The target is a protein from Paraburkholderia that contains an antitoxin Xre/MbcA/ParS-like toxin-binding domain, and the sequence here may be just one domain of it. The site spans several helices and loops, including both ends of the chain. The binder is an antibody Fv, numbered sequentially along each chain.

Target sequence: MAGLENYYAGDESWDNLEKLALKEYKDVPEVREISARLGENLGLACVIYATIGCGGAEWLDQKVPVLDDLRPLDCINDPVLIKRLREALMRFPV

Starting binder: VH: EVQLVESGGGLVQPGGSLRLSCAASGFSFNTGASSWVRQAPGKGLEWVSVISLLLGTAYADSVKGRFTISRHNSKNTLYLQMNSLRAEDTAVYYCARGKGFSLVWGQGTTVTVSS VL: DIVMTQSPSFLSASVGDRVTITCRASQGIDIWLAWYQQKPGKAPKLLIYAADTLQSGVPSRFSGSGSGTEFTLTISSLQPEDFATYYCQQNYREESPTFGQGTKLEIK

Predicted starting complex, target first:
Amino acid sequence: MAGLENYYAGDESWDNLEKLALKEYKDVPEVREISARLGENLGLACVIYATIGCGGAEWLDQKVPVLDDLRPLDCINDPVLIKRLREALMRFPV
Amino acid sequence: EVQLVESGGGLVQPGGSLRLSCAASGFSFNTGASSWVRQAPGKGLEWVSVISLLLGTAYADSVKGRFTISRHNSKNTLYLQMNSLRAEDTAVYYCARGKGFSLVWGQGTTVTVSS
Amino acid sequence: DIVMTQSPSFLSASVGDRVTITCRASQGIDIWLAWYQQKPGKAPKLLIYAADTLQSGVPSRFSGSGSGTEFTLTISSLQPEDFATYYCQQNYREESPTFGQGTKLEIK
Repeated sequence: MAGLENYYAGDESWDNLEKLALKEYKDVPEVREISARLGENLGLACVIYATIGCGGAEWLDQKVPVLDDLRPLDCINDPVLIKRLREALMRFPV
Repeated sequence: EVQLVESGGGLVQPGGSLRLSCAASGFSFNTGASSWVRQAPGKGLEWVSVISLLLGTAYADSVKGRFTISRHNSKNTLYLQMNSLRAEDTAVYYCARGKGFSLVWGQGTTVTVSS
Repeated sequence: DIVMTQSPSFLSASVGDRVTITCRASQGIDIWLAWYQQKPGKAPKLLIYAADTLQSGVPSRFSGSGSGTEFTLTISSLQPEDFATYYCQQNYREESPTFGQGTKLEIK
């Protein structure tokens, strides 16, 4: 499986998505829970909620095939793996 | 369970209008990306429109200016307003929606544009 | 729009055969390609996304590969339930998510 971090669209693309997600979801109650579990990362929490919706907090512990079976929580403290997670979130299947 | 149910299809004359609806149960349209995809009789899949946080709204060239995608978050419903219909718009219209890294499709609703 | 071209458009094969279907994009799409299966009268079913990632519940005889502009779907040992039409679709960045024209796989 290709590492998604190698296809990362860049910080500008991420920051644009994060800004849109913050504007829409920052006050959703579950987003607060997600943010706390991410170490108080409200922006990432909003993007996760925008992508996953209800159950996003639970998703943080699930193995995700497109992340090479890592959990989202496995990605947040590694500068390479955070790009993998961000790219996955930007490329949700339609 | 998670379901999408399309409605609003029917027989309409060229130049007419229809509004398709897609009702969701088991999830909410206020997150994720939502799409309309159509399939003319005996033909392949054709993407029609998408609504998402990142893309806003986007349309296939063949429907641009005539069709409008929208969603109503409190009703948990996705819409496709189709104006100035043509014979080539005859198709089964599916709504589709991402859930996690899975995709959920409705059963489709049939639109027939004929004199 | 990014044009997706599949080949072959039609394929006849026997149970047990190894089958390969290709999809070519009119511009680079990195790995952002999905494969769908559709049986008559049914909605499409996602098989593979991100070029090579198998959707949950899809048998391991299905596999995908490719990047850039050229992609393949392979069925390693064809089963009776695999006779269907197959579509590729791109989800590249901010591009409209277009489909290939389809490949109809029929039993010989």

All structures and binding outcomes here are computed estimates, and none has been measured. Each candidate is compared with the parent sequence, the best design up to that point.

The first candidate swaps heavy-chain Ser102 to Glu and light-chain Tyr92 to Phe. The serine has no steady target contact, and the tyrosine only grazes target Arg91. Does this pair improve predicted affinity? Yes, it improves. Neither new side chain holds a steady contact, although light-chain Pro97 now rests against target Val94. The contacts offer no clear explanation, and both swaps enter the parent sequence.

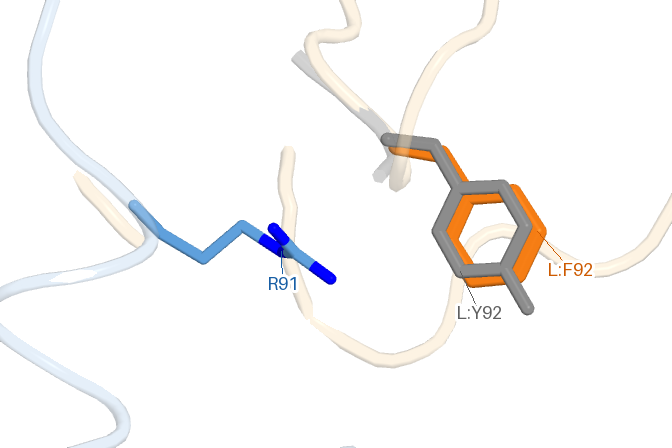
Light-chain Tyr92 to Phe near target Arg91, with the old side chain gray, the new one orange and the target blue. Throughout, dashed lines are the polar contacts of just the one model drawn; only those that persist from model to model count as bonds in the text.

Heavy-chain Phe101 nestles among target Trp59, Val64, Val66, Ala88 and Phe92, while light-chain Thr53 lies against target Pro65 and Val66. Swap Phe101 to Leu and Thr53 to Met, and predicted binding stays about equal: true or false? False; the candidate is predicted to bind worse. Leucine keeps only target Val66 and Phe92, and methionine trades Val66 for Met1. An underfilled hydrophobic pocket is a plausible cause, though either swap could contribute.

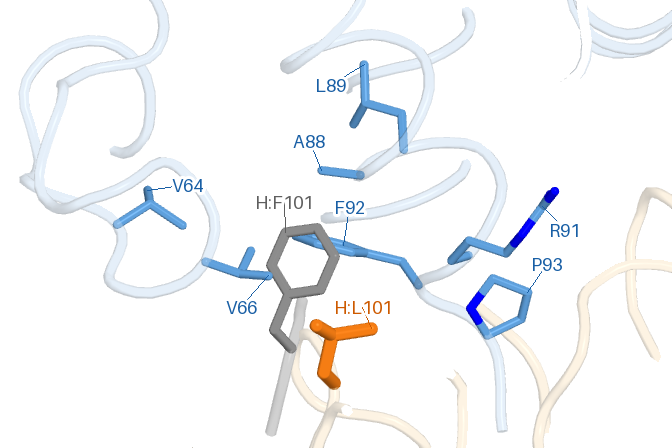
Heavy-chain Phe101 to Leu among target residues including Val64, Val66, Ala88 and Phe92.

Next come heavy-chain Thr31 to Ile, Gly32 to Ala and Leu53 to Asn. Thr31 sits against target Tyr25, Tyr49, Ala50 and Gly53, Gly32 makes a backbone hydrogen bond with target Ala50, and Leu53 covers target Leu17, Leu20 and Ala21. Are these swaps likely to hurt the interaction? Yes, predicted binding falls sharply. Isoleucine shifts toward target Leu17 and Ala21, alanine meets target Phe92, and asparagine only brushes target Leu20. Backbone bonds to target Ala50 and Tyr25 disappear, suggesting a displaced loop as well as a polar residue ill suited to a greasy patch.

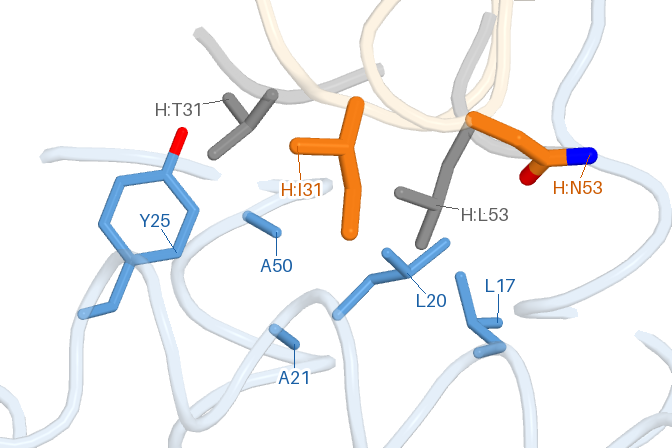
Heavy-chain Thr31 to Ile and Leu53 to Asn near target Leu17, Leu20, Ala21, Tyr25 and Ala50, with the old binder laid onto the new pose.

Heavy-chain Phe29 has no steady target contact, heavy-chain Asn30 makes a backbone hydrogen bond to target Tyr25, and light-chain Trp32 leans on target Leu4, Glu87 and Arg91. Is swapping Phe29 to Leu, Asn30 to Asp and Trp32 to Glu likely to strengthen binding? Yes, the prediction is stronger. Leu29 stays off the target, Asp30 keeps the bond, and Glu32 forms a salt bridge with target Arg91 despite the nearby negative charge of target Glu87. Heavy-chain Lys99 and Phe101 also reach target Ile52. Charge pairing may help, but the credit cannot be divided, and all three swaps carry forward.

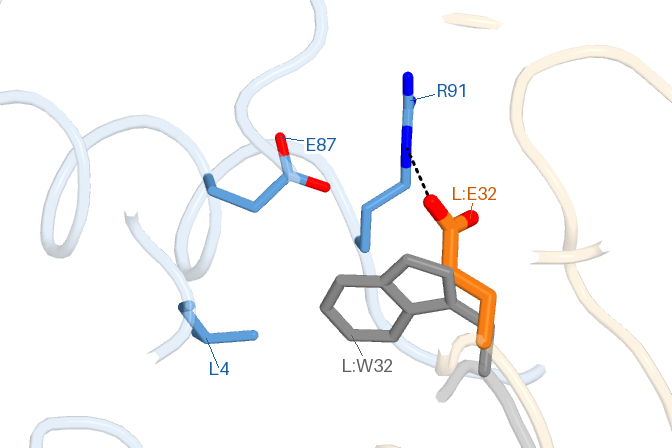
Light-chain Trp32 to Glu beside target Leu4, Glu87 and Arg91.

Light-chain Thr53 still rests on target Pro65 and Val66. Does swapping Thr53 to Leu alone make a poorer binder than the parent sequence? Yes, a poorer one is predicted. Leucine gives up target Pro65 for Met1, and light-chain Leu46 loses target Pro93, as it did in the methionine candidate. Compact threonine seems to fit this edge better than a longer hydrophobic side chain.

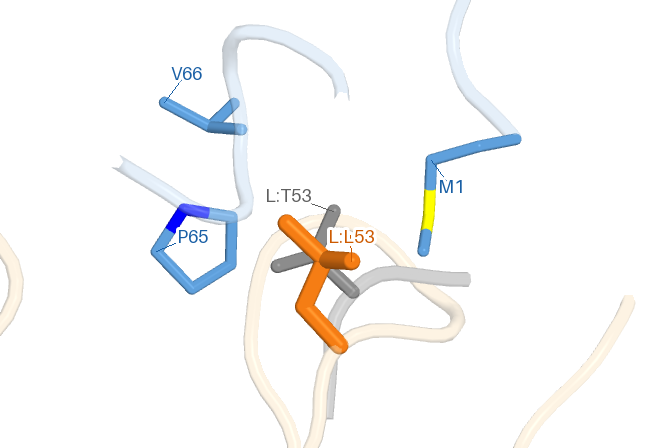
Light-chain Thr53 to Leu beside target Met1, Pro65 and Val66.

Heavy-chain Asp30 and Gly100 hydrogen-bond through the backbone to target Tyr25 and Thr51, respectively, and light-chain Tyr49 spans target Val66, Phe92 and Pro93. Does swapping Asp30 to Leu, Gly100 to Ala and Tyr49 to Gln improve affinity? No, predicted affinity drops steeply. Both backbone bonds survive, but glutamine retains only target Val66. Losing an aromatic face against the target's tail may explain much of this, though the swaps are not separated.

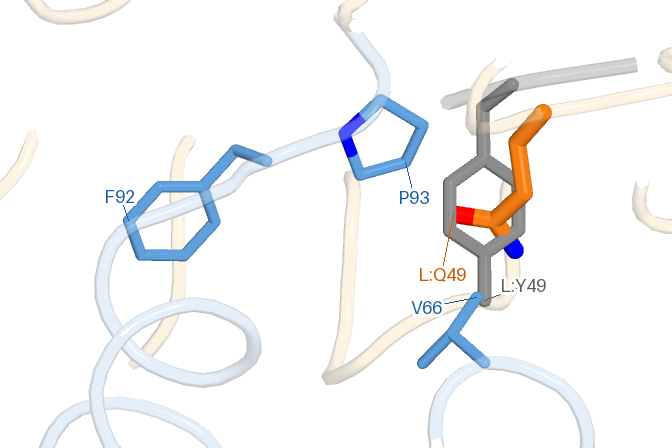
Light-chain Tyr49 to Gln beside target Val66, Phe92 and Pro93.

Light-chain Asn91 touches target Pro93. Swap Asn91 to Tyr, and the candidate and parent sequence are predicted to bind about equally: true or false? False; the candidate is predicted to bind better. The ring lies along target Arg91, Phe92 and Pro93, and light-chain Glu94 gains a salt bridge with target Arg91. A broad aromatic surface probably covers this stretch better than a small amide. The swap joins the parent sequence.

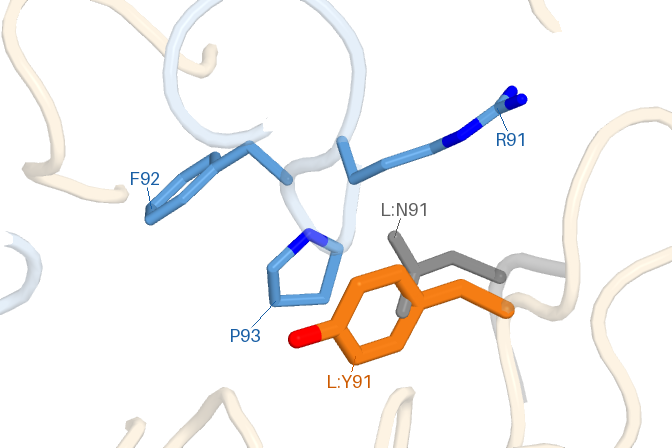
Light-chain Asn91 to Tyr beside target Arg91, Phe92 and Pro93.

Heavy-chain Leu103 contacts target Phe92 and Val94. Is Leu103 to Met likely to hurt the interaction? No, predicted binding stays about the same. Methionine keeps target Phe92 and exchanges Val94 for Pro93, while other binder residues trade places around that valine. Either hydrophobic side chain appears to serve, and leucine stays.

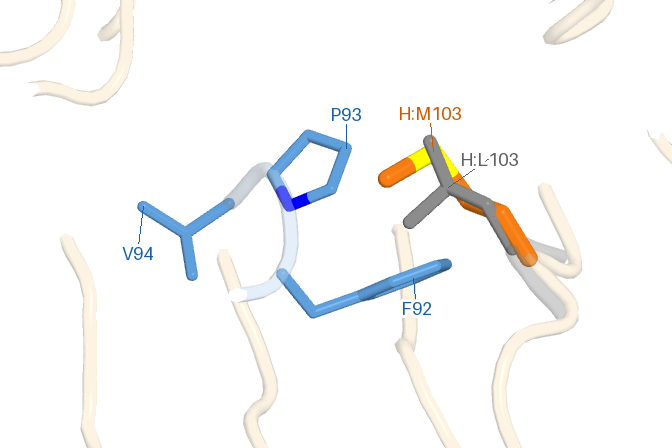
Heavy-chain Leu103 to Met beside target Phe92, Pro93 and Val94.

Light-chain Tyr91 covers target Arg91, Phe92 and Pro93. Is Tyr91 to Arg likely to strengthen binding? No, it is predicted to weaken it greatly. The new arginine touches only target Pro93, as asparagine did. It also brings positive charge near target Arg91, which may add repulsion to the loss of the ring.

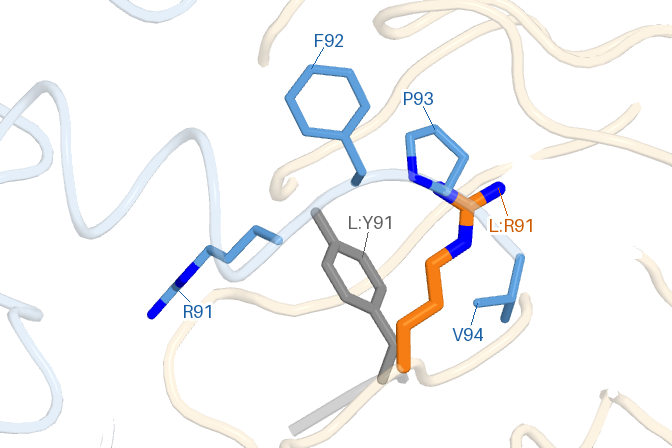
Light-chain Tyr91 to Arg near target Arg91, Phe92, Pro93 and Val94.

Heavy-chain Ser35 sits against Val94, the target's last residue. Does Ser35 to Leu make a poorer binder? Yes, a much poorer one in the prediction. Leucine still touches the valine, but heavy-chain Lys99 and Phe101 lose target Ile52, and light-chain Glu94 loses its salt bridge. The extra bulk probably crowds the target's tail and unsettles contacts farther away.

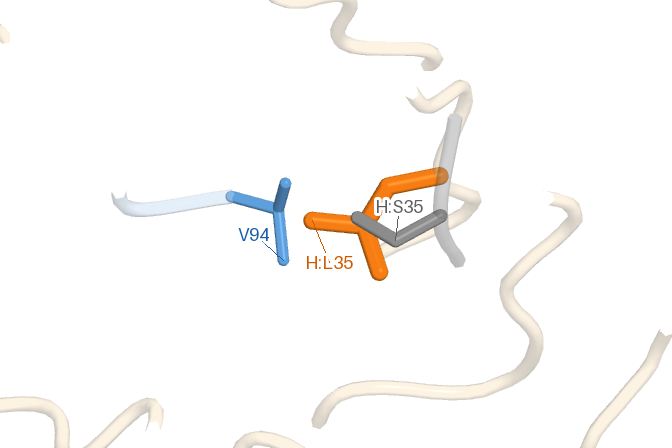
Heavy-chain Ser35 to Leu beside target Val94.

Now consider heavy-chain Thr31 to His, Leu53 to Ile and Glu102 to Met. Thr31 fits against target Tyr25, Tyr49, Ala50 and Gly53, Leu53 against target Leu17, Leu20 and Ala21, and Glu102 just skims target Phe92. Do these swaps improve affinity? No, predicted affinity is far lower. The complex cannot be modelled reliably, so there are no new contacts to interpret. Histidine may be too large for the threonine's niche, but that is conjecture.

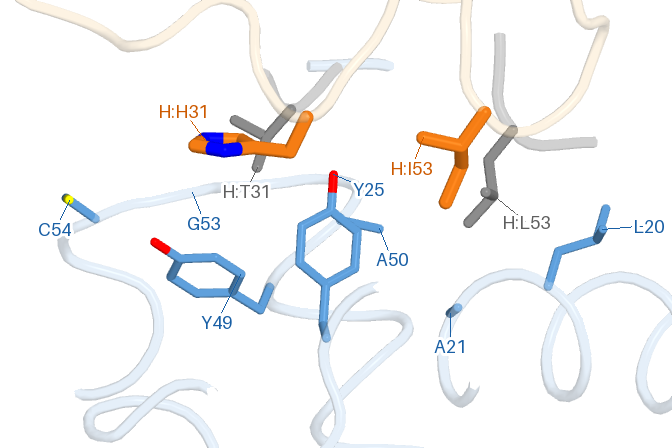
Heavy-chain Thr31 to His and Leu53 to Ile with target residues including Leu20, Ala21, Tyr25, Tyr49 and Ala50.

Light-chain Ala50 hardly reaches target Val66. Swap Ala50 to Phe, and predicted binding is about equal: true or false? True, the predictions are about level. The ring meets target Leu4, Val66, Ala88 and Arg91, yet the added contact brings no clear benefit, for reasons the contacts do not reveal. Alanine stays.

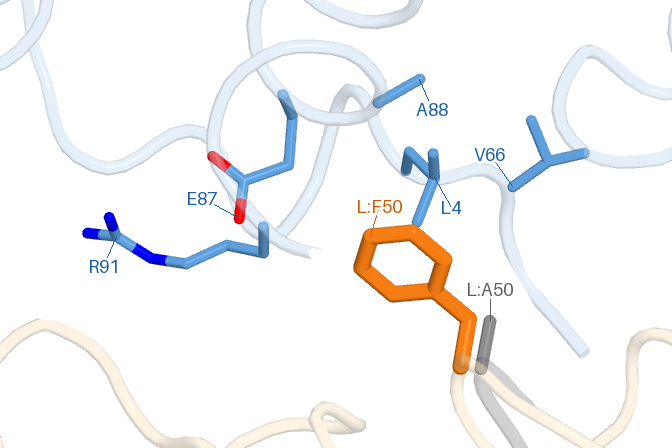
Light-chain Ala50 to Phe among target Leu4, Val66, Glu87, Ala88 and Arg91.

Heavy-chain Phe101 fills the pocket lined by target Ile52, Trp59, Val64, Ala88 and Phe92, and light-chain Asp52 touches target Met1. Are Phe101 to Lys and Asp52 to Tyr likely to hurt the interaction? Yes, predicted binding weakens. Lysine hydrogen-bonds to target Gln62 and tyrosine to the backbone of target Ala2, but the pocket contacts are gone. These polar bonds probably cannot replace a buried ring.

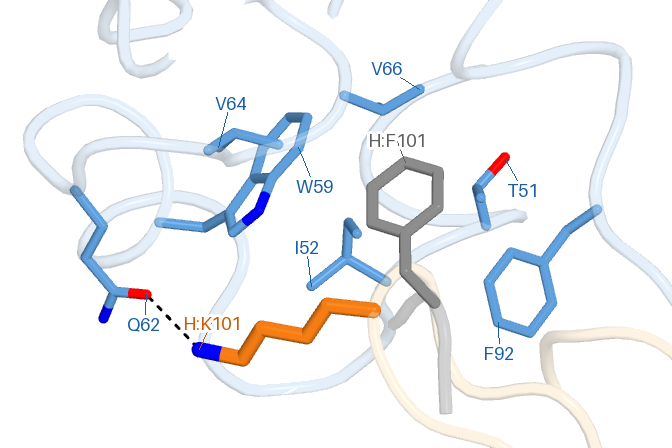
Heavy-chain Phe101 to Lys among target residues including Ile52, Trp59, Gln62, Val64 and Phe92.

Heavy-chain Ser34 grazes target Val94, and light-chain Ala34 lies against target Pro93. Is swapping both to Arg likely to strengthen binding? No, the prediction is far weaker. The heavy-chain arginine finds no steady contact, the light-chain one only brushes target Phe92 and Pro93, and contacts with the tail rearrange. Long, charged side chains probably fit poorly around this largely nonpolar segment.

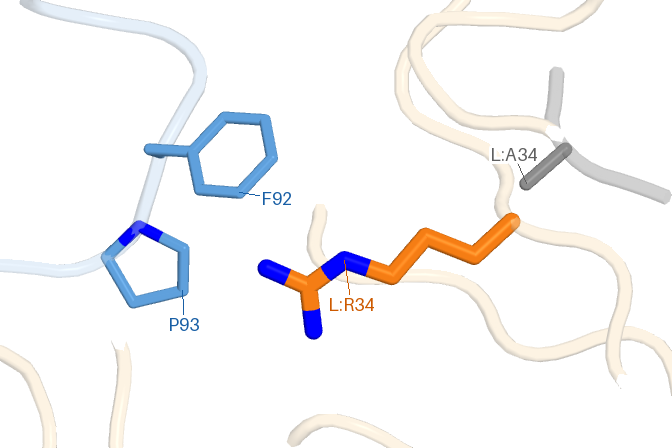
Light-chain Ala34 to Arg beside target Phe92 and Pro93.

Heavy-chain Ser34, with its faint touch on target Val94, now changes alone. Does Ser34 to Leu make a poorer binder? No, a roughly equivalent one is predicted. Leucine also barely reaches the valine, suggesting that this side chain contributes little directly. Serine stays.

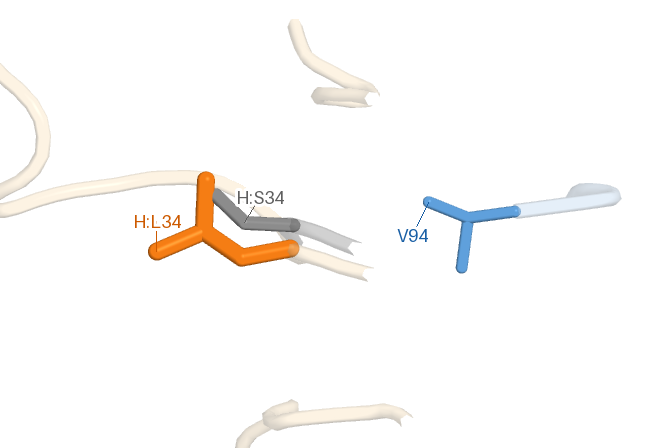
Heavy-chain Ser34 to Leu near target Val94.

Light-chain Glu32 lies against target Arg91 and near target Glu87, though its earlier salt bridge is absent in this parent sequence. Does Glu32 to Asp improve affinity? No, predicted affinity is steady. Aspartate forms a salt bridge with target Arg91 while light-chain Glu94 loses its own, so the exchange may simply cancel out. Glutamate stays.

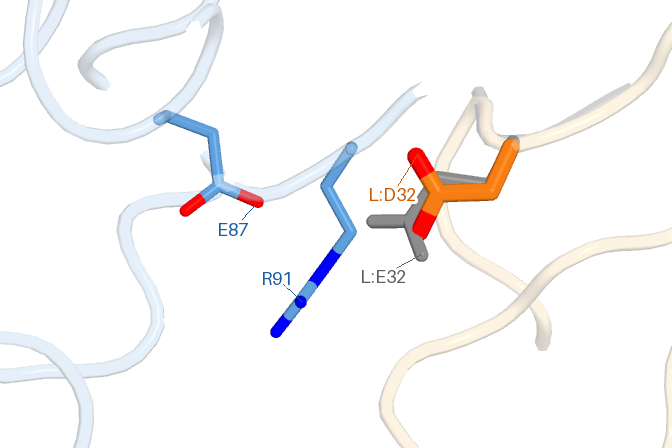
Light-chain Glu32 to Asp beside target Glu87 and Arg91.

The best design overall carries heavy-chain Phe29 to Leu, Asn30 to Asp and Ser102 to Glu, with light-chain Trp32 to Glu, Asn91 to Tyr and Tyr92 to Phe. It is predicted to bind far better than the starting binder, with a confidently modelled interface.

Final binder: VH: EVQLVESGGGLVQPGGSLRLSCAASGFSLDTGASSWVRQAPGKGLEWVSVISLLLGTAYADSVKGRFTISRHNSKNTLYLQMNSLRAEDTAVYYCARGKGFELVWGQGTTVTVSS VL: DIVMTQSPSFLSASVGDRVTITCRASQGIDIELAWYQQKPGKAPKLLIYAADTLQSGVPSRFSGSGSGTEFTLTISSLQPEDFATYYCQQYFREESPTFGQGTKLEIK

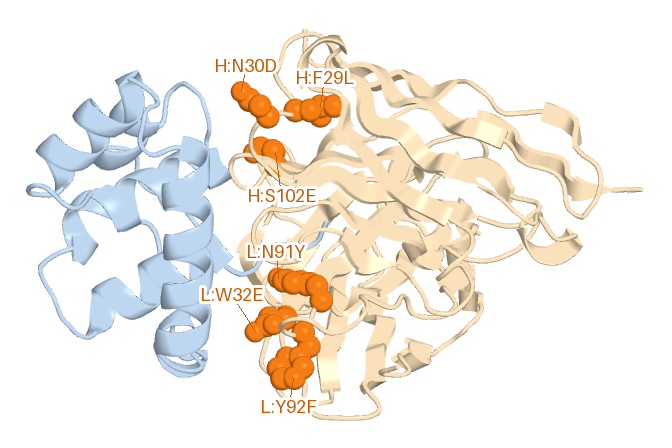
The whole final complex, with the target pale blue, the binder pale orange and side chains that differ from the start as orange spheres.

The predictions favor aromatic rings around the target's tail and the neighboring pocket. Light-chain Tyr91, the clearest individual gain, covers target Arg91 to Pro93. Light-chain Tyr49 and heavy-chain Phe101 also appear valuable, although they are only changed alongside other residues. Target Arg91 seems to welcome acidic partners at light-chain positions 32 and 94, and heavy-chain position 103 accepts leucine or methionine.

Along the target's helices, the predictions favor keeping heavy-chain Thr31 and Leu53, together with the backbone bonds from heavy-chain positions 30, 32 and 100. They also favor compact side chains at heavy-chain position 35 and light-chain position 53. The things to avoid are crowding target Val94, placing arginine against the target's tail, and trading hydrophobic packing for polar side chains.